Engineer: The surface this antibody Fv covers is mostly helical, with adjoining loops and several acidic side chains. It belongs to a DUF2267 domain-containing protein from a Hyphomicrobiales bacterium.

The target sequence, possibly one domain of that protein, is: MQDLVISIAAKMGIDEALAEKAVSIVLSLVQSQGDDGLVGQLFEKMPGADALATAGTTAIENGDGGGGLMGKLGGMLGGGAGDIMAAVAQLKSDGLDPSQIKEVGGEVLGFAKEKGGADLVDQITSSIPGLEKFL

The starting design is: VH: DVKLVESGGGLVKLGGSLKLSCAASGFLFSLSKMSWVRQTPEKRLELVAVINGGGSHTYYPDTVKGRFTISRDNAQNTLYLQMSSLKSEDTALYYCARKSQGAFGYIEYWGQGTTLTVSS VL: DVVMTQTPLSLPVSLGDQASISCRSSQSLLGPNGNNYLHWYLQKPGQSPKLLIYKASNRASGVPDRFSGSGSGTDFTLKISRVEAEDLGVYFCSQSLQTLITFGGGTKLEIK

The two are predicted to dock like this:
């Protein structure tokens, strides 16, 4: 996971702390929204993904990016779409523009395909309601 | 500190229905995988439902599939178990439970439980 | 379904004794990266279960070092080096390799 964080930081011209936070938020979304068994198989092949996903969950909950308001809107929207919006709002609050958010998501999923294989990752992304709209 | 408080247990006749609730606090409920685990009078433990953080994926063993429905309200930090077509073997102490983060999560925290008794 | 078998069903001890509890699974709990998805819980009288050991050998927060877990694949052991009164209760093993977690039948640790 550290290699991915370093690569993203270099590609996007952001510091490693921001890159790590962004990766953590993407992994938190994957873990909270994906099929439990499939996500388990993927994270088994990505040492450190568990810890980063936990940190990402904390960042969404504690962030100033309207986490409380987005949490309320997420509850009103009934789940998957609301959680994706909360993750996007937190990334915007951290200073990422829409193209950078899309790039982080793509880099994380590309790394996941390298470690877990394209078939597993495609099944996971298909199991996340509405995710296709943000990739 | 993690707190899980179950409610809604009681005495129900065979074939009846009952809805359990669990109030959650002290953790990030909306992003946490949750479950219901029951303990029979013989003290055996059985997981009866799992739900992901978003509520889009639910899982049930064959013993309760089609009769039990797990759901969540992330705005109110509340977990539910709707039970129908109740059988005598459903008599148990029902725990609200939080699964650990990460691959193949185990039960990390348990509530105190609420009792369902199914009478003939 | 993964069947979890615990032995013994009852384990009478004197305080200060060593104790050993066995758990066997009907299929391997070893994941591709070498983790064993086998966990131990203690249910003290009148309480809900509490996590004791996770992933075969890791003590949960606040668990004394007299508790140790070992084993791999299908055969696992929980050991208590010196039993104290607060250790009395029912011990359960469980697997989490499947989303639908299953539990052993329990082992009651009690005073002779």
């Amino acid at each position: 996971m550290q290699d991915l964080v370093i690569s993203i930081a270099a590609k996007m011209g952001i510091d490693e702390a921001l890159a790590e936070k962004a990766v953590s938020i993407v992994l938190s979304l994957v873990q909270s929204q994906g099929d439990d068994g499939l996500v388990g198989q993927l994270f088994e092949k990505m040492p450190g993904a568990d810890a980063l996903a936990t940190a990402g969950t904390t960042a969404i909950e504690n962030g100033d990016g309207g986490g409380g308001l987005m949490g309320k809107l997420g509850g009103m929207l009934g789940g998957g779409a609301g959680d994706i919006m909360a993750a996007v709002a937190q990334l915007k609050s951290d200073g990422l523009d829409p193209s950078q958010i899309k790039e982080v998501g793509g880099e994380v999923l590309g790394f996941a395909k390298e470690k877990g294989g394209a078939d597993l990752v495609d099944q996971i992304t298909s199991s996340i309601p509405g995710l296709e709209k943000f990739l | 500190d993690v707190k899980l408080v179950e409610s809604g247990g009681g005495l129900v006749k065979l074939g009846g229905s009952l809805k359990l609730s669990c109030a959650a606090s002290g953790f990030l409920f909306s992003l946490s995988k949750m479950s219901w685990v029951r303990q029979t009078p013989e003290k055996r433990l059985e997981l009866v439902a799992v739900i992901n953080g978003g509520g889009s994926h639910t899982y049930y063993p064959d013993t309760v599939k089609g009769r039990f429905t797990i759901s969540r309200d992330n705005a109110q930090n509340t977990l539910y178990l709707q039970m129908s077509s109740l059988k005598s073997e459903d008599t148990a102490l029902y725990y609200c439970a939080r699964k650990s983060q990460g691959a193949f999560g185990y039960i990390e925290y348990w509530g105190q439980g609420t009792t369902l008794t199914v009478s003939s | 379904d993964v069947v979890m078998t615990q032995t013994p069903l009852s384990l009478p001890v004197s305080l200060g004794d060593q104790a050993s509890i066995s758990c066997r699974s009907s299929q391997s709990l070893l994941g591709p990266n070498g983790n064993n998805y086998l966990h131990w819980y203690l249910q003290k009288p009148g309480q809900s279960p509490k996590l004791l050991i996770y992933k075969a050998s890791n003590r949960a927060s606040g668990v004394p070092d007299r508790f140790s877990g070992s084993g791999s694949g299908t055969d696992f052991t929980l050991k208590i080096s010196r039993v104290e009164a607060e250790d009395l209760g029912v011990y359960f093993c469980s697997q989490s390799l499947q989303t639908l977690i299953t539990f052993g039948g329990g082992t009651k640790l009690e005073i002779k």

How do they meet?

Analyst: The structures and the effects on binding are all computed predictions, not measurements. Numbering is sequential along each chain, and residues without a VH or VL label are the target's.

Asp36 forms salt bridges with VH Lys33 and VH Lys99, while Glu44 faces CDR-L1. CDR-H1 covers Ser32, Thr57, Ile60 and Glu61, CDR-H2 follows the backbone from Ser32 to Asp36, and CDR-H3 lies over Gly40.

Engineer: What happens with VL T99R?

Analyst: VL Thr99, in CDR-L3, rests against Asp36 and hydrogen-bonds to it. The mutant is a far poorer predicted binder, with no reliable bound arrangement. Arginine might seem a natural partner for aspartate, but it may be too long for a site already flanked by lysines.

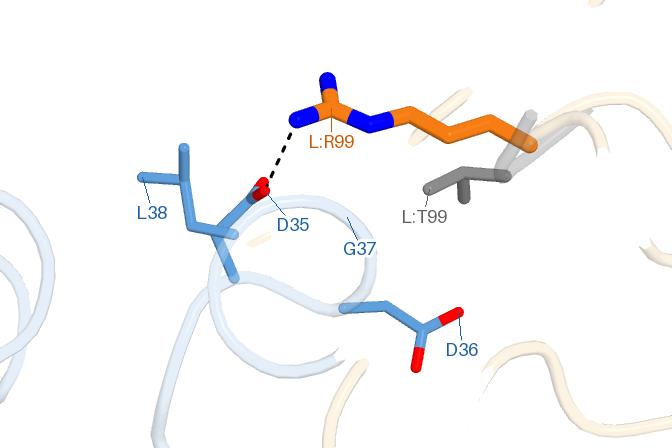
VL T99R near target Asp35, Asp36 and Gly37, with the old side chain gray, the new one orange and target residues blue. Only one of the repeated predictions is pictured each time, with dashes for its possible hydrogen bonds; the text follows the consensus of the predictions, so the two can differ.

Engineer: And VH L31M, in CDR-H1?

Analyst: The leucine touches Ser32, Thr57 and Ile60. Methionine is expected to enhance affinity, and this mutant becomes the working design. It keeps Ser32 and Ile60 and trades Thr57 for Ser28, so a flexible, unbranched chain may settle better between these helical residues.

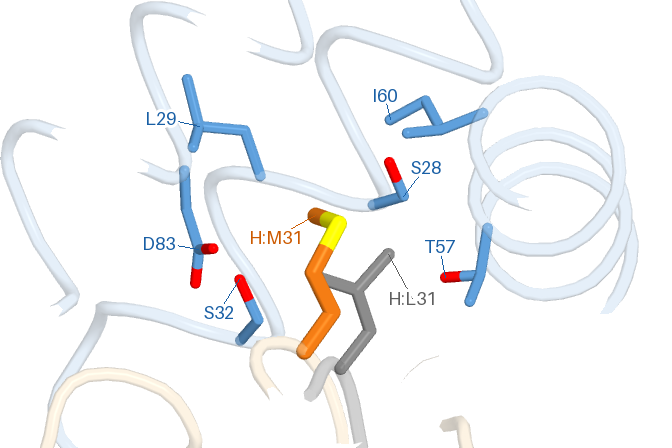
VH L31M among target Ser28, Ser32, Thr57 and Ile60.

Engineer: What about VH N52R?

Analyst: This CDR-H2 asparagine hydrogen-bonds to the backbone of Gln33. The substitution is predicted to be severely damaging. No dependable complex emerges, so I can only infer that a long, charged side chain fits badly this close to the target's main chain.

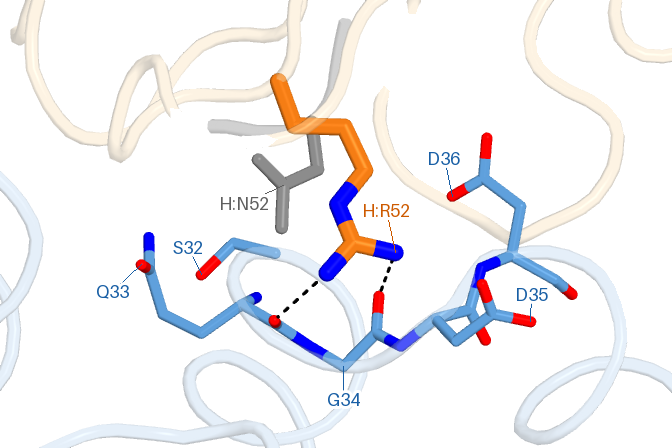
VH N52R beside target Ser32, Gln33 and Gly34.

Engineer: How does VL T99Q fare?

Analyst: It replaces the threonine bonded to Asp36, and is expected to reduce affinity sharply. The binder's placement is again too uncertain for reading contacts. Glutamine can also donate hydrogen bonds, which suggests that polarity alone is insufficient here.

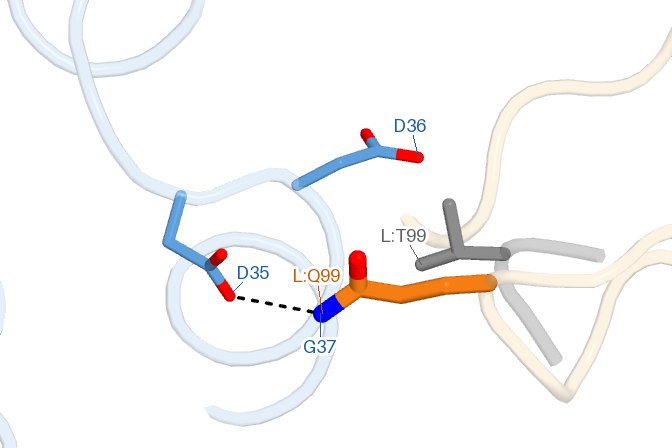
VL T99Q near target Asp35, Asp36 and Gly37.

Engineer: What does VL N33S do in CDR-L1?

Analyst: The asparagine hydrogen-bonds to Glu44 through both backbone and side chain. The mutant is a better predicted binder, so serine joins the working design. Both kinds of bond persist, leaving the gain unexplained by contacts, though the shorter hydroxyl side chain may meet the carboxylate more comfortably.

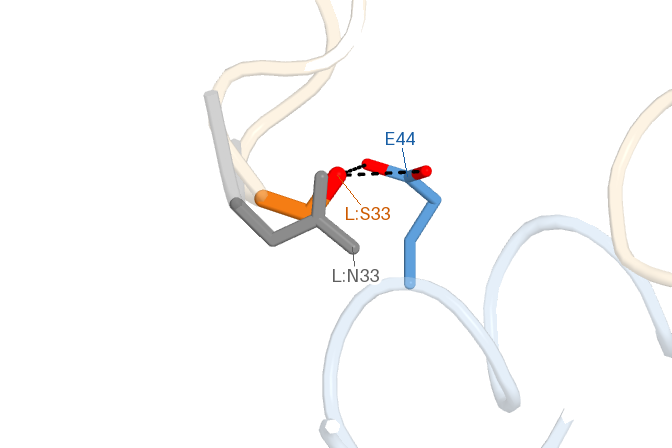
VL N33S beside target Glu44.

Engineer: Suppose VH M31L comes together with VH F104H.

Analyst: The methionine touches Ser28, Ser32 and Ile60, and the CDR-H3 phenylalanine covers Gly40, Gln41 and Glu44. The pair is predicted to be damaging. Leucine exchanges Ser28 for Thr57 and Asp83, histidine loses Gln41, and VH Gln101 gains a bond to Gln31. Undoing the earlier methionine gain probably contributes, but histidine's share is unknown.

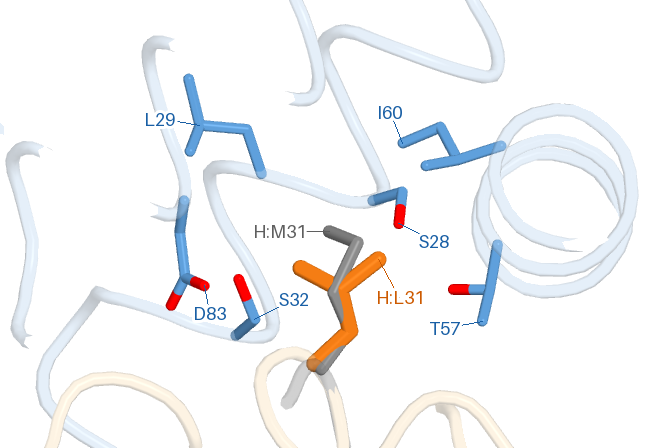
VH M31L among target Ser28, Ser32, Thr57, Ile60 and Asp83.

Engineer: And VH L28F with VH F104I?

Analyst: The CDR-H1 leucine lies against Thr57, Ile60 and Glu61, and VH Phe104 against Gly40, Gln41 and Glu44. This mutant is a much poorer predicted binder. VH Phe28 keeps the leucine's contacts, but isoleucine only grazes Asp36 and Gly40. CDR-H3 also loses its salt bridge to Asp36, a backbone bond to Gln31 and the VH Ala103 contact with Gly40. Removing the ring may unsettle that loop, although neither substitution is isolated.

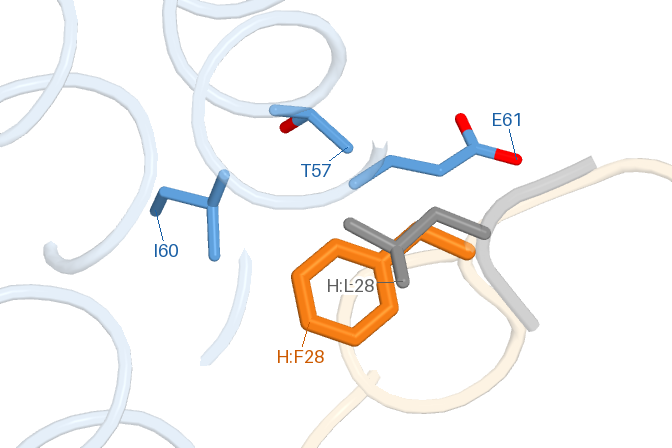
VH L28F against target Thr57, Ile60 and Glu61.

Engineer: What comes of VH A103E?

Analyst: This CDR-H3 alanine sits on Gly40, its backbone bonded to Asp50. Glutamate is expected to reduce affinity. It touches both residues but brings its negative charge near Glu44 and Asp50. Repulsion probably outweighs an added contact between VH Tyr59 and Asp35.

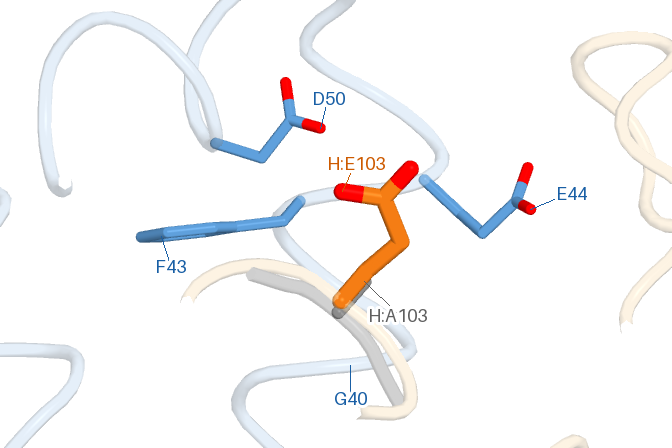
VH A103E near target Gly40, Glu44 and Asp50.

Engineer: How about VH G53S, in CDR-H2?

Analyst: The glycine bonds to Ser32, backbone to backbone. The mutant is a poorer predicted binder. Serine keeps that bond and adds others to Ser32, Gln33 and Asp83, but VH Met31 loses Ser28 and Ser32. The new hydrogen bonds may not repay the disturbed packing nearby.

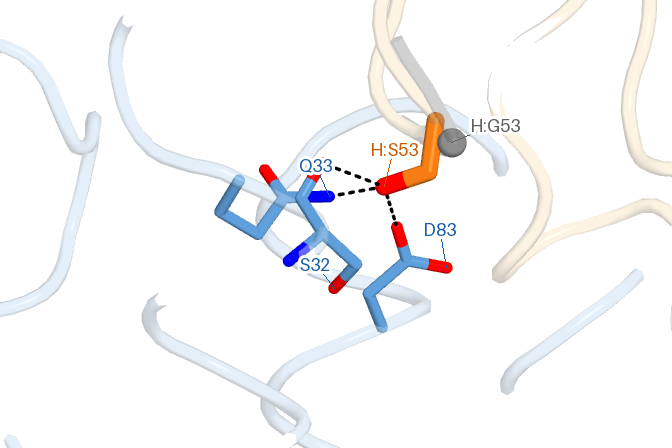
VH G53S beside target Ser32, Gln33 and Asp83.

Engineer: What if VH G54L is paired with VH F104Y?

Analyst: This CDR-H2 glycine just brushes Ser32, Gln33, Gly79, Gly80 and Asp83, while the phenylalanine covers Gly40, Gln41 and Glu44. The combination is predicted to be highly damaging. Leucine reaches Gly79, Gly80 and Pro129, and tyrosine loses Gln41. Either lost glycine flexibility or a displaced ring could be responsible.

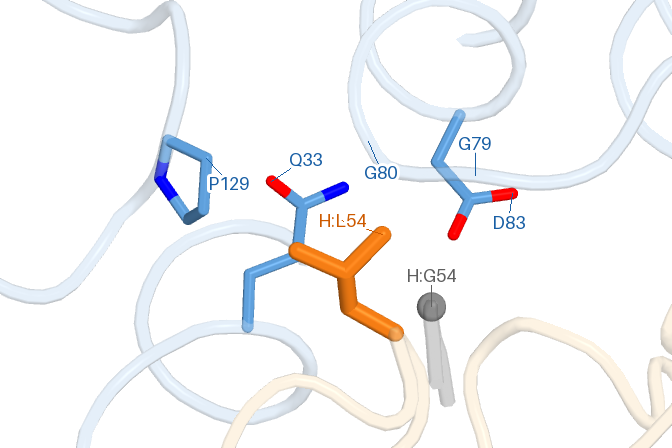
VH G54L near target Gly79, Gly80 and Pro129.

Engineer: And VL S33A?

Analyst: The serine bonds to Glu44 through its backbone and hydroxyl. Alanine is expected to reduce affinity, so serine stays. The backbone bond survives and the methyl touches Glu44, but the side-chain bond is gone, which points to the hydroxyl as the useful feature.

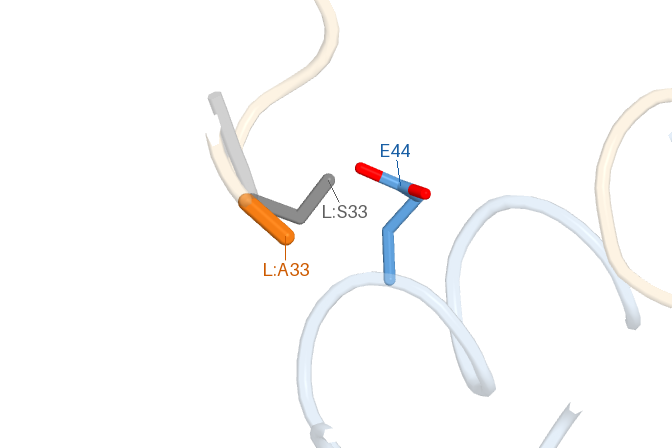
VL S33A beside target Glu44.

Engineer: How do VH L28Y and VH G102R fare together?

Analyst: The leucine touches Thr57, Ile60 and Glu61, with a backbone bond to Glu61, and the CDR-H3 glycine's backbone bonds to Gln31. The result is a poorer predicted binder. Tyrosine keeps the packing but loses the bond, while arginine keeps the Gln31 bond and reaches Asp50. VH Ala103 also leaves Gly40. Those losses may matter, but neither substitution can be singled out.

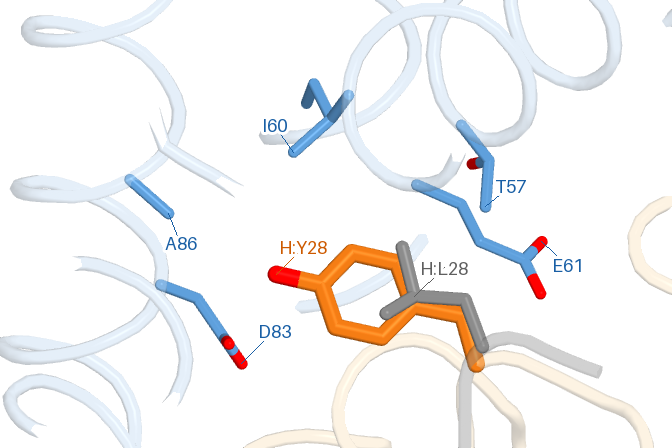
VH L28Y against target Thr57, Ile60 and Glu61.

Engineer: What about VH G102T alone?

Analyst: Replacing that same glycine, bonded to Gln31, is predicted to be severely damaging. There is no trustworthy bound structure to inspect. Threonine branches right beside the backbone, which might be incompatible with the loop's shape.

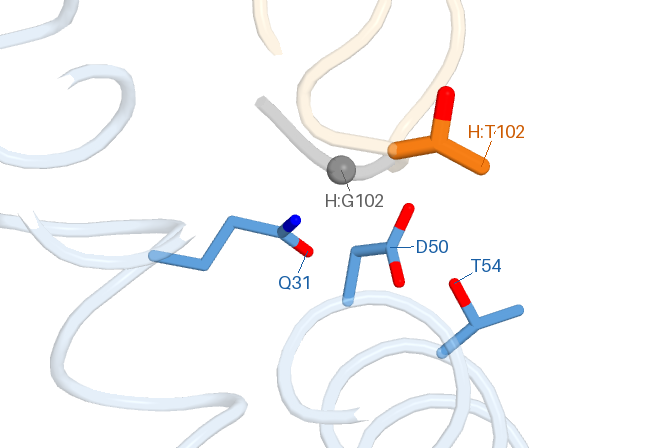
VH G102T near target Gln31, Asp50 and Thr54.

Engineer: What does VH A103F do?

Analyst: The alanine contacts Gly40 and bonds to Asp50 through its backbone. Phenylalanine is expected to reduce affinity greatly. The ring touches Gly40, Phe43, Glu44 and Asp50, but the backbone bond disappears, as does the salt bridge from VH Lys99 to Asp36. Together with the glutamate mutant, this suggests room for only a small residue.

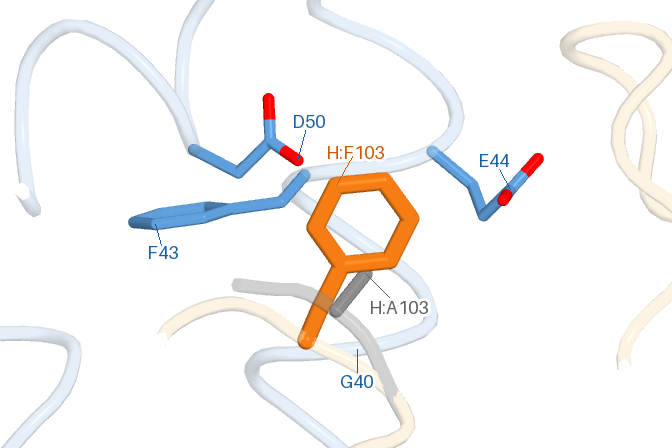
VH A103F among target Gly40, Phe43, Glu44 and Asp50.

Engineer: And VL T99L?

Analyst: Threonine supplies both contact and a hydrogen bond to Asp36. The leucine mutant is a far poorer predicted binder. It still touches Asp36 but cannot make that bond, and VH Tyr59 loses its hold on the same residue. Arginine, glutamine and leucine are all larger and lack the hydroxyl, so a compact donor seems to suit this site.

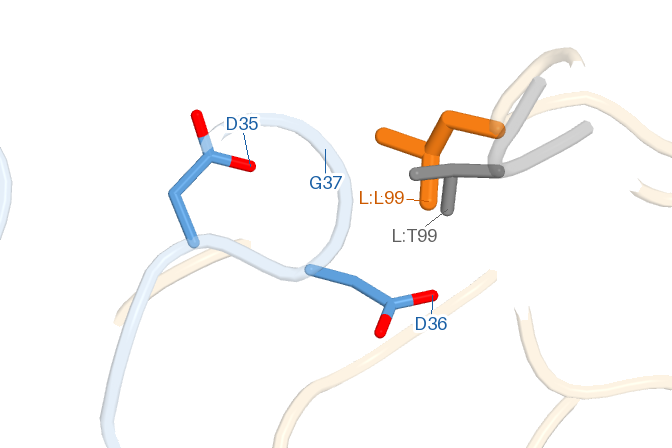
VL T99L near target Asp35, Asp36 and Gly37.

Engineer: What happens with VH G102E plus VL P32S?

Analyst: The glycine's backbone bonds to Gln31, and the CDR-L1 proline leans on Glu44. The pair is predicted to be advantageous, and both enter the working design. Serine bonds to Glu44 through backbone and side chain. Glutamate touches Asp50 and gives up the Gln31 bond, which VH Gln101 now supplies, while VL Lys55 loses its salt bridge to Asp50. Better bonding around Glu44 may offset an awkward charge, but the separate effects are unknown.

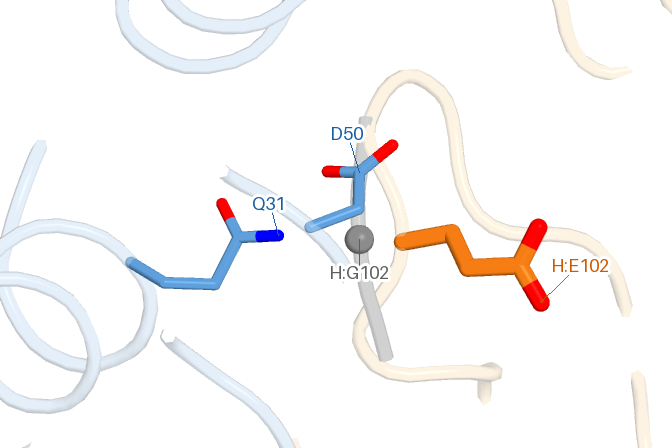
VH G102E near target Gln31 and Asp50.

Engineer: How does VH K33R compare?

Analyst: This CDR-H1 lysine lies against Asp36 and forms a salt bridge with it. Arginine is predicted to be tolerated, with essentially no change, so lysine stays. The bridge persists while contacts elsewhere are gained and lost, suggesting that either positive side chain can serve.

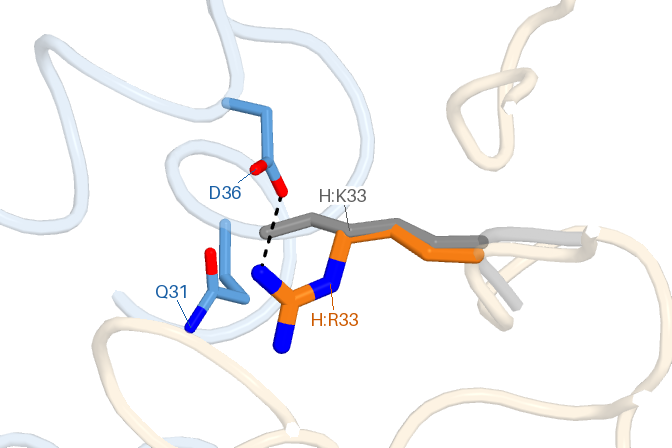
VH K33R beside target Gln31 and Asp36.

Engineer: Which design comes out best overall?

Analyst: The one carrying VH L31M, VH G102E, VL P32S and VL N33S, a far better predicted binder than the starting design.

Its sequence is: VH: DVKLVESGGGLVKLGGSLKLSCAASGFLFSMSKMSWVRQTPEKRLELVAVINGGGSHTYYPDTVKGRFTISRDNAQNTLYLQMSSLKSEDTALYYCARKSQEAFGYIEYWGQGTTLTVSS VL: DVVMTQTPLSLPVSLGDQASISCRSSQSLLGSSGNNYLHWYLQKPGQSPKLLIYKASNRASGVPDRFSGSGSGTDFTLKISRVEAEDLGVYFCSQSLQTLITFGGGTKLEIK

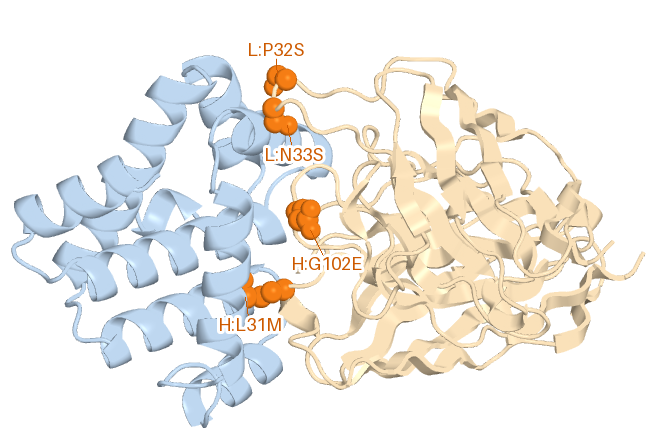
The whole final complex, with the target pale blue, the binder pale orange and side chains that differ from the start as orange spheres.

Engineer: So what does this target want from a binder?

Analyst: The predictions favor closely fitted partners for Asp36 and Glu44. Asp36 takes positive charges from VH positions 33 and 99, with lysine or arginine serving at 33, plus hydrogen bonds from VL Thr99 and VH Tyr59. Glu44 takes hydroxyls from VL Ser32, VL Ser33 and VL Tyr37, with the clearest evidence for VL Ser33.

On the helices, they favor flexible VH Met31 against Ser28, Ser32 and Ile60, and small VH Ala103 over Gly40. VH Leu28, VH Gly54 and VH Phe104 appear worth keeping, though their replacements occur only in pairs. Along the backbone of Ser32 and Gln33, the preference is for compact VH Asn52 and VH Gly53.

They disfavor larger side chains at VL 99, arginine at VH 52, threonine at VH 102, and bulk or negative charge at VH 103. Even on this acidic surface, added positive charge is no sure route to better predicted affinity, and new contacts tend not to help when they displace established ones.